Student: The target is a bacterial HIT domain-containing protein: MNSDFYCDSILSGRVPFVTIAESSGVLAFEHTQPTWEIHIVVIPKQHVRQLIEVQDAALFGEIFTLMSGIIMDRGFAETNYKIITNGGSYQSTQHLHFHLVSGKPLDPGNPAQSGEMMV

The starting antibody Fv, numbered sequentially along each chain, is: VH: EVQLVQSGAEVKKPGASVKVSCKASGYTLTTFYLYWVRQAPGQGLEWIGEILLALGQTNFNEKFKSRATLTVDTSTSTAYLELSSLRSEDTAVYYCARGFFSGYWGQGTLVTVSS VL: DIQMTQSPSSLSASVGDRVTITCKASQNIVSWLAWFQQKPGKAPKGLIYSASYLLSGVPSRFSGSGSGTDFTLTISSLQPEDFATYYCQQDRSKPWTFGQGTKVEIK

Tutor: All structures and binding outcomes here are computed predictions, not laboratory measurements.

Student: The first candidate is VH Q57T with VL V30R. VH Gln57 in CDR-H2 hydrogen-bonds to the backbone of target Glu22, while VL Val30 in CDR-L1 grazes target Glu30. Does this variant enhance binding?

Tutor: Yes, it is predicted to, and it becomes the working design. VH Thr57 rests against target Ser23. VL Arg30 forms a salt bridge with target Glu30, touches Pro34 and hydrogen-bonds to the backbone of Trp36 and Glu37. A long, positive side chain probably suits this acidic patch, though either mutation could contribute.

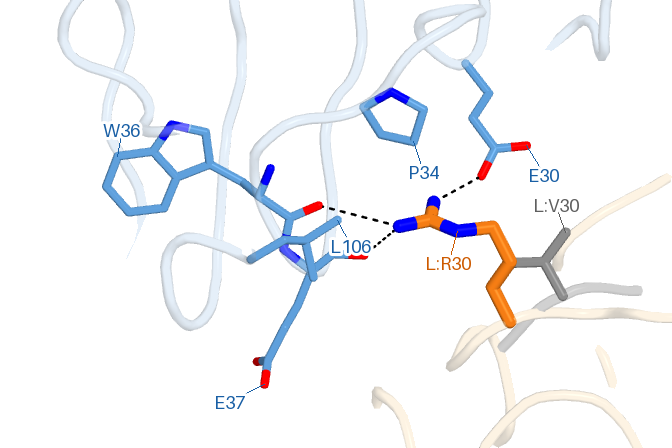
VL V30R near target Glu30, Pro34, Trp36 and Glu37, with the old side chain gray, the new one orange and the target blue. These views use one predicted model apiece and draw its polar contacts as dashes; some don't hold up in repeat predictions, and the text doesn't count them.

Student: Next is VH G99R/F100P/F101H with VL Y53K. In CDR-H3, VH Gly99 and Phe100 skim target Asp73, and VH Phe101 lies against Asp73 and Arg74. VL Tyr53 in CDR-L2 hydrogen-bonds to target Glu37 and touches Thr79. Briefly, what happens to binding?

Tutor: It improves in the prediction, and all four mutations carry forward. VH Arg99 makes a salt bridge with target Asp73, VH Pro100 meets target Gly75, and VH His101 has no lasting contact. VL Lys53 keeps only target Thr79. The new charge pair may outweigh repulsion from nearby target Arg74.

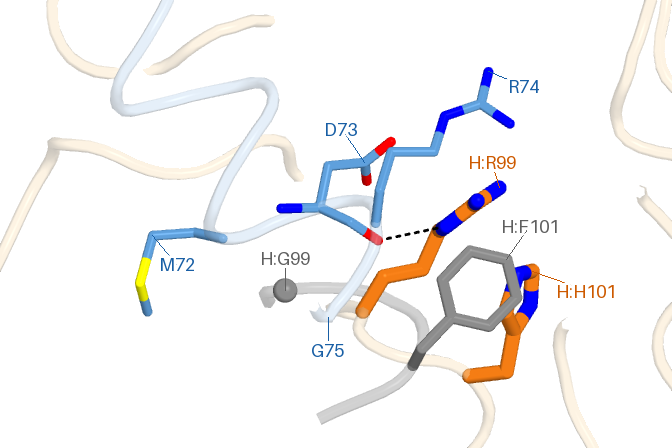
VH G99R/F101H beside target Met72, Asp73, Arg74 and Gly75.

Student: Consider VH F32S/Y33F with VL K53G. In CDR-H1, VH Phe32 brushes target Met72 and VH Tyr33 covers target Gly69 and Asp73. VL Lys53 touches target Thr79. Is binding increased, decreased or unchanged?

Tutor: About unchanged, as modelled, so the working design stays. VH Ser32 still brushes target Met72, and VH Phe33 keeps the ring's contacts, suggesting the hydroxyl is dispensable. VL Gly53 loses its hold, while VL Lys94 gains a hydrogen bond to the backbone of target Ile20.

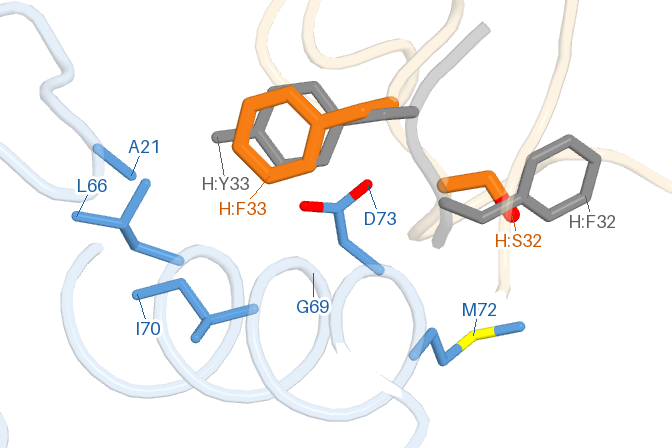
VH F32S/Y33F with target Gly69, Met72 and Asp73.

Student: VH F32L/Y33S with VL R30G replaces the same two rings, plus the arginine holding target Glu30 and Glu37. Is that an improvement or a regression?

Tutor: A large predicted regression. VH Leu32 makes only glancing contact, and although VH Ser33 hydrogen-bonds to target Asp73, VH Arg99 loses its salt bridge there. VL Gly30 holds nothing steadily. Losing ring packing and charge pairing together is the likely cost.

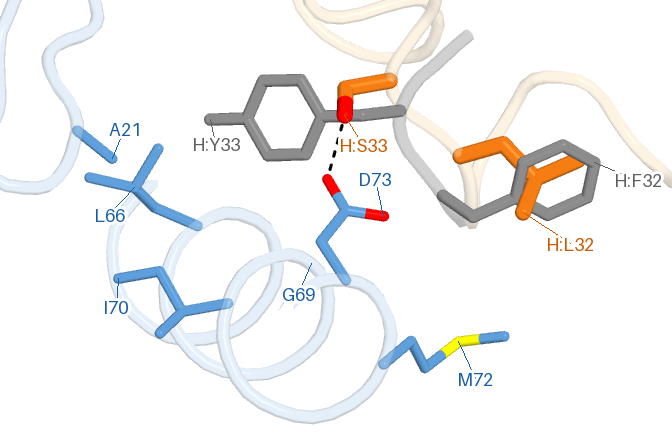
VH F32L/Y33S near target Gly69, Met72 and Asp73.

Student: VH R99H with VL Y49I changes the partner of target Asp73 and a framework tyrosine lightly touching target Arg74, Gly75, Glu78 and Thr79. Does it enhance binding?

Tutor: No, predicted binding falls sharply. VL Ile49 settles against target Gly75, Phe76 and Thr79, while VH His99 hydrogen-bonds to the backbone of target Met72. Histidine is shorter and mostly neutral, so it probably cannot replace arginine's salt bridge.

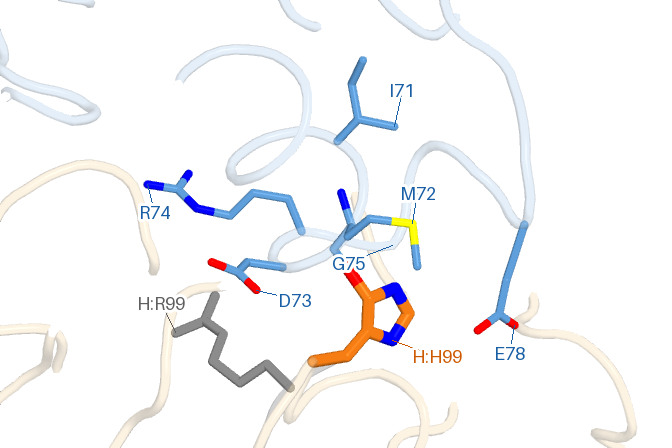
VH R99H among target Met72, Asp73, Arg74 and Gly75.

Student: Now VH L55I with VL R92K. VH Leu55 in CDR-H2 touches target Thr65. VL Arg92 in CDR-L3 lies on target Val18 and pairs with Glu30. In brief, the effect on binding?

Tutor: It is predicted to be badly impaired. No reliable bound arrangement emerges, so contacts cannot explain why. Both mutations look conservative, but isoleucine branches closer to the backbone, and lysine lacks arginine's broad hydrogen-bonding tip.

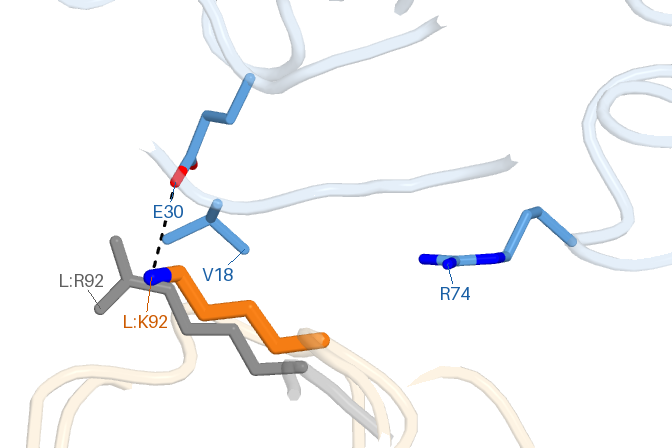
VL R92K with target Val18, Glu30 and Arg74.

Student: VH T31Y/R99H with VL D91Y/R92H replaces both CDR3 arginines. Also, VH Thr31 skims target Ser68 and Gly69, and VL Asp91 pairs with target Arg74. How would you classify the effect on binding?

Tutor: Greatly decreased, by prediction. VH Tyr31 meets target Thr65 and Ser68, VH His99 touches target Asp73, VL Tyr91 keeps a backbone hydrogen bond to target Arg74, and VL His92 hydrogen-bonds to target Glu30. These contacts apparently cannot make up for the lost salt bridges.

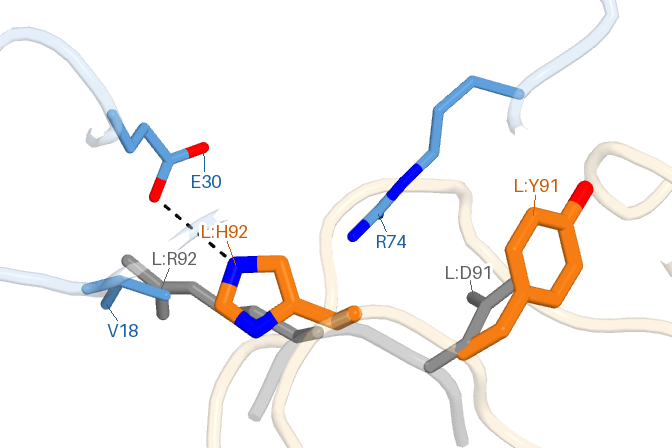
VL D91Y/R92H beside target Val18, Glu30 and Arg74.

Student: VH T57I/R99K with VL R30I/R92L alters the threonine on target Ser23 and the arginines paired with target Asp73 and Glu30. Is it a gain or a loss against the working design?

Tutor: A heavy predicted loss, with no dependable placement to inspect. Plausibly, the hydrophobic VL replacements leave target Glu30 without a countercharge.

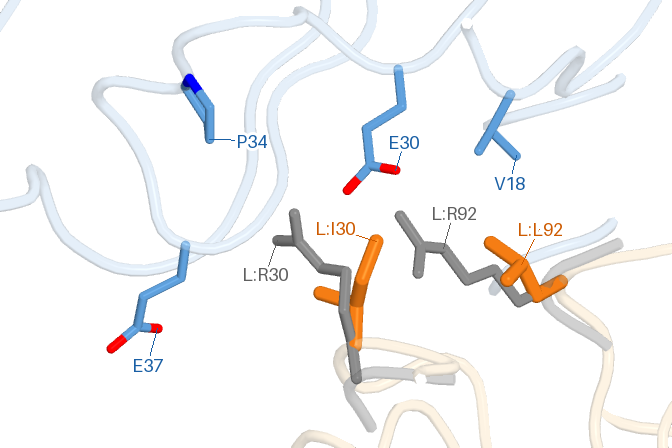
VL R30I/R92L near target Val18, Glu30, Pro34 and Glu37.

Student: VH L55H/R99N with VL R92Y changes the residues contacting target Thr65, Asp73 and Glu30, respectively. Does this candidate strengthen binding?

Tutor: No, binding is expected to be far weaker. The modelled complex is too uncertain to read, but removing positive charges that faced acidic residues is a possible cause.

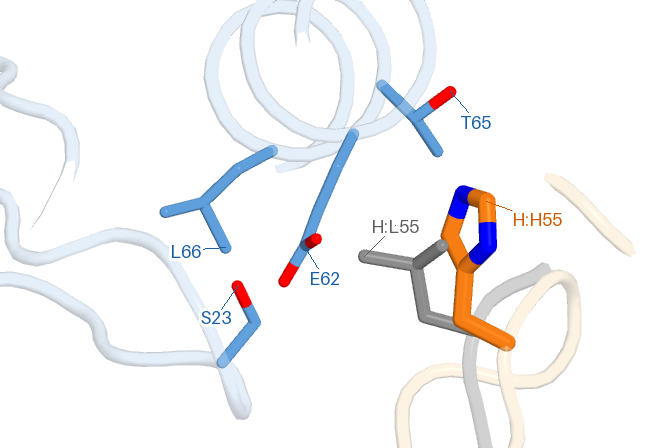
VH L55H laid onto the earlier design's pose, with target Ser23, Glu62, Thr65 and Leu66.

Student: Take VH F32W/Y33K/L52G with VL R92L. The CDR-H1 rings sit by target Gly69, Met72 and Asp73, VH Leu52 touches target Leu66, and VL Arg92 pairs with target Glu30. The short answer on binding?

Tutor: Severely impaired in the prediction, without a trustworthy pose. Lysine and glycine may pack poorly against the target helix, but that cannot be separated from losing VL Arg92.

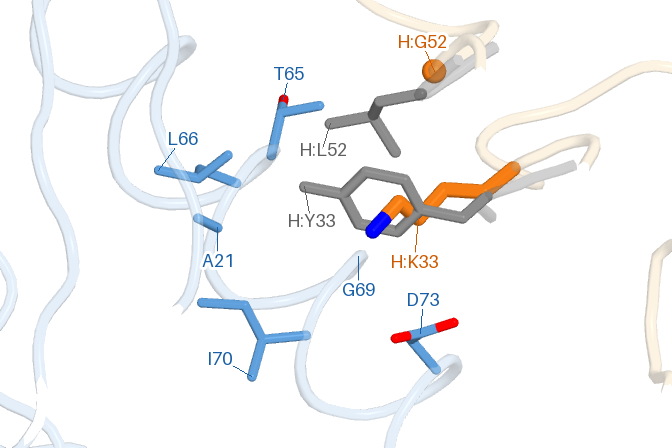
VH Y33K/L52G laid onto the earlier design's pose, with target Leu66, Gly69 and Asp73.

Student: VH Y33N with VL R30H swaps the ring over target Gly69 and Asp73, and the arginine reaching target Glu30 and Glu37. Is binding increased, decreased or unchanged?

Tutor: Strongly decreased, as computed. VH Asn33 hardly reaches the helix. VL His30 hydrogen-bonds to target Glu30 without a salt bridge, and VL Trp32 loses its hydrogen bond to that glutamate. Both reach and charge seem to matter.

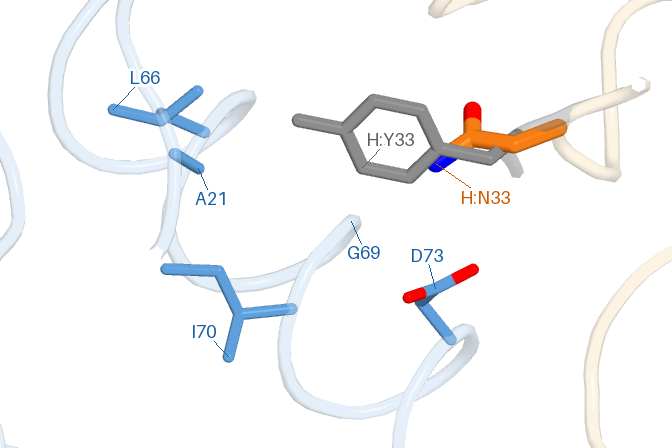
VH Y33N facing target Ala21, Gly69 and Asp73.

Student: What about VH T31S/T57D/P100T with VL R92L? In order, the old residues graze target Ser68 and Gly69, touch Ser23, touch Gly75 and pair with Glu30. Improvement or regression?

Tutor: A steep predicted regression. VH Ser31 draws closer to the helix, while VH Thr100 only skims target Asp73. VH Asp57 hydrogen-bonds to the backbone of target Ser24 but approaches Glu62. VL Leu92 keeps target Val18 and loses Glu30. Repulsion between acids and the missing salt bridge may both hurt.

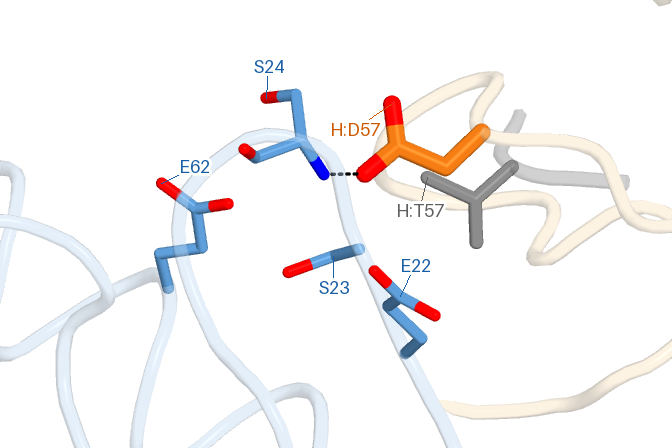
VH T57D beside target Glu22, Ser23, Ser24 and Glu62.

Student: VH T31E/R99L with VL R92Y replaces the threonine near target Ser68 and the arginines on target Asp73 and Glu30. Does it enhance binding?

Tutor: No, it greatly reduces modelled binding. VH Glu31 and Leu99 scarcely contact the target. VL Tyr92 covers target Val18 and hydrogen-bonds to Glu30, while VL Trp32 loses that bond. Neutral side chains again look like poor partners for these acids.

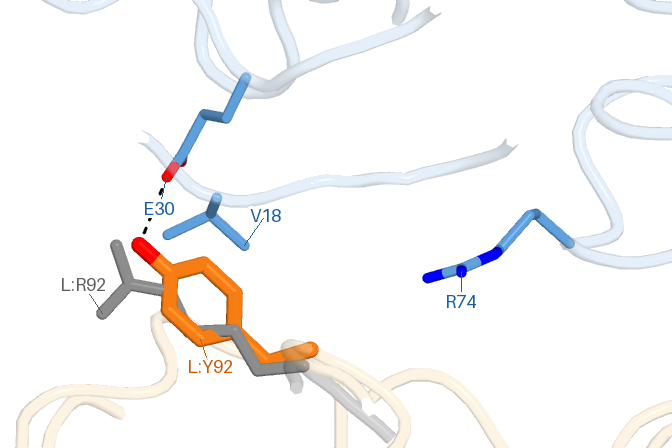
VL R92Y near target Val18, Glu30 and Arg74.

Student: VH F32Y/Y33R/L52F with VL R92N changes the residues along target Leu66, Gly69, Met72 and Asp73, plus the arginine on target Val18 and Glu30. Briefly, how does binding fare?

Tutor: Much worse, by prediction, and no convincing pose shows why. Possible causes are a charge replacing a packing ring and a lost partner for target Glu30. No single mutation can be blamed.

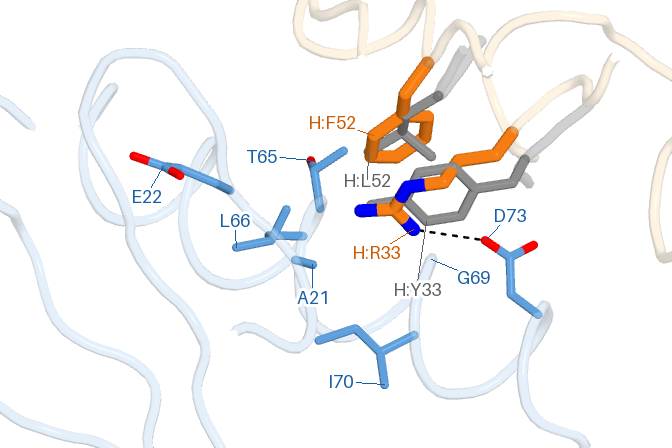
VH Y33R/L52F with target Thr65, Leu66, Gly69 and Asp73.

Student: Then VH T31L/L52Y/L55Y with VL W96Y. VH Thr31 skims target Ser68, the VH leucines touch target Leu66 and Thr65, and VL Trp96 in CDR-L3 brushes target Asp73 and Arg74. Does binding rise, fall or hold?

Tutor: It is predicted to fall. VH Leu31 and the new VH tyrosines all contact the helix, and VL Tyr96 hydrogen-bonds to target Arg74. However, VH Tyr33 leaves target Gly69 and Asp73 for Ala21 and Glu22, and VL Arg30 releases target Glu37. The added bulk may displace useful contacts.

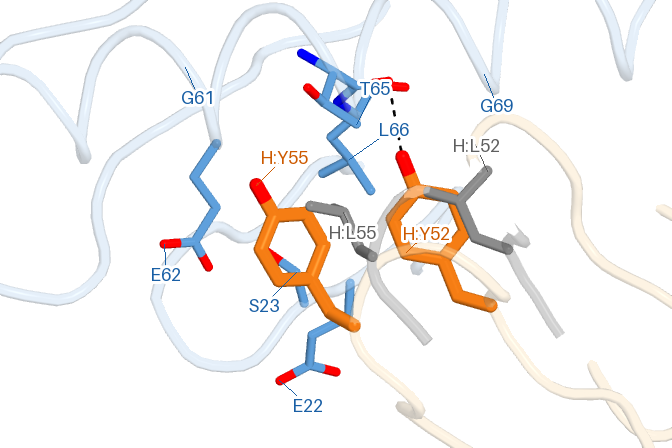
VH L52Y/L55Y near target Ser23, Glu62, Thr65 and Leu66.

Student: VH R99P with VL R30V exchanges arginines paired with target Asp73 and Glu30. For binding, is that a step forward or back?

Tutor: A long step back, as predicted. VH Pro99 still touches target Asp73, and VH His101 gains hydrogen bonds to the target backbone, but VL Val30 has no stable contact. The missing salt bridges probably dominate.

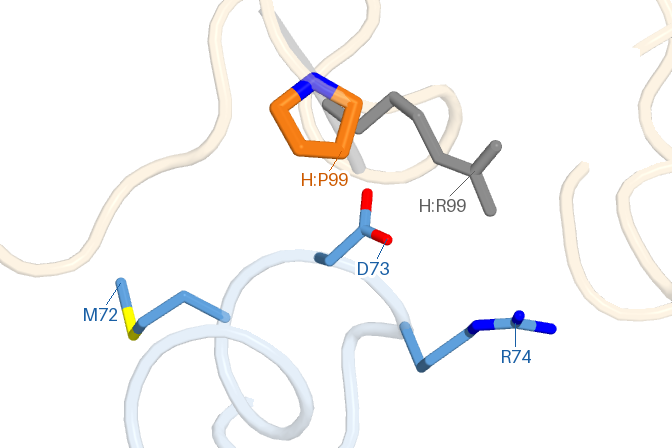
VH R99P beside target Met72, Asp73 and Arg74.

Student: Consider VH Y33F/L52F with VL S93Y. VH Tyr33 covers target Gly69 and Asp73, VH Leu52 touches target Leu66, and VL Ser93 in CDR-L3 has no persistent contact. Improvement or regression?

Tutor: A predicted improvement, making this the working design. VH Phe33 adds target Ala21, VH Phe52 spans target Thr65, Leu66 and Gly69, and VL Tyr93 reaches target Val18. Together the rings likely extend nonpolar packing while preserving the salt bridges.

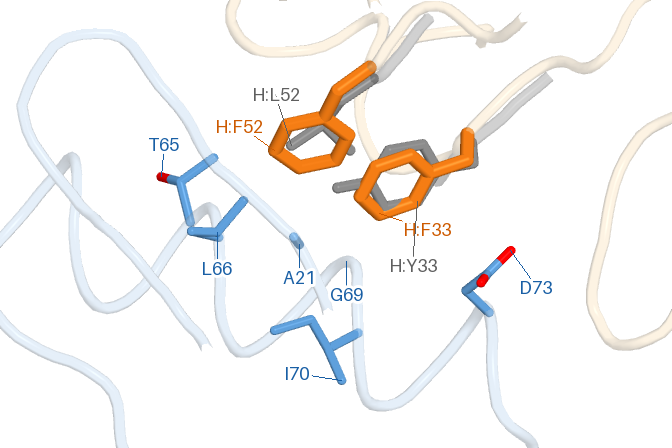
VH Y33F/L52F with target Ala21, Thr65, Leu66, Gly69 and Asp73.

Student: Which design is best overall?

Tutor: That one, predicted to bind far better than the start. It carries VH Y33F/L52F/Q57T/G99R/F100P/F101H and VL V30R/Y53K/S93Y: VH: EVQLVQSGAEVKKPGASVKVSCKASGYTLTTFFLYWVRQAPGQGLEWIGEIFLALGTTNFNEKFKSRATLTVDTSTSTAYLELSSLRSEDTAVYYCARRPHSGYWGQGTLVTVSS VL: DIQMTQSPSSLSASVGDRVTITCKASQNIRSWLAWFQQKPGKAPKGLIYSASKLLSGVPSRFSGSGSGTDFTLTISSLQPEDFATYYCQQDRYKPWTFGQGTKVEIK

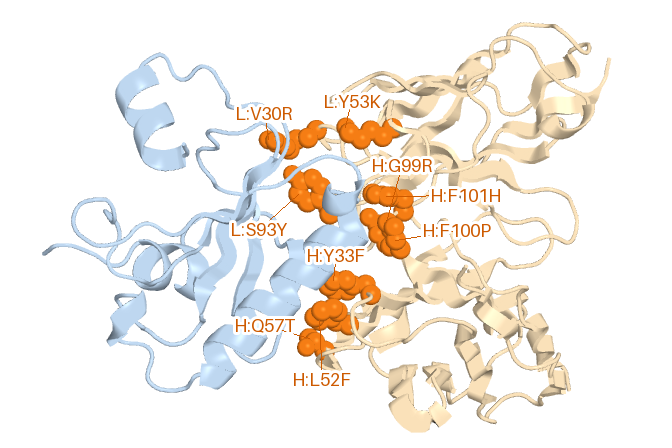
The whole final complex, target pale blue and binder pale orange, with side chains that differ from the start as orange spheres.

Student: So what does this target want from a binder?

Tutor: The predictions favor matched charges: VL Arg30 and Arg92 on target Glu30, supported by a hydrogen bond from VL Trp32, then VH Arg99 and hydrogen-bonding VH Tyr35 on target Asp73, and VL Asp91 on target Arg74. They also favor aromatic packing, with VH Phe33 and Phe52 where target Gly69 leaves room on the helix, and VL Tyr93 on target Val18.

They argue against small polar or charged residues at VH position 33, an acid near target Glu62, and crowding VH positions 52 and 55 with tyrosines. Above all, they favor keeping those three arginines. No mutation appears alone, so individual roles remain inferences, but every candidate replacing one of them is predicted to bind far worse.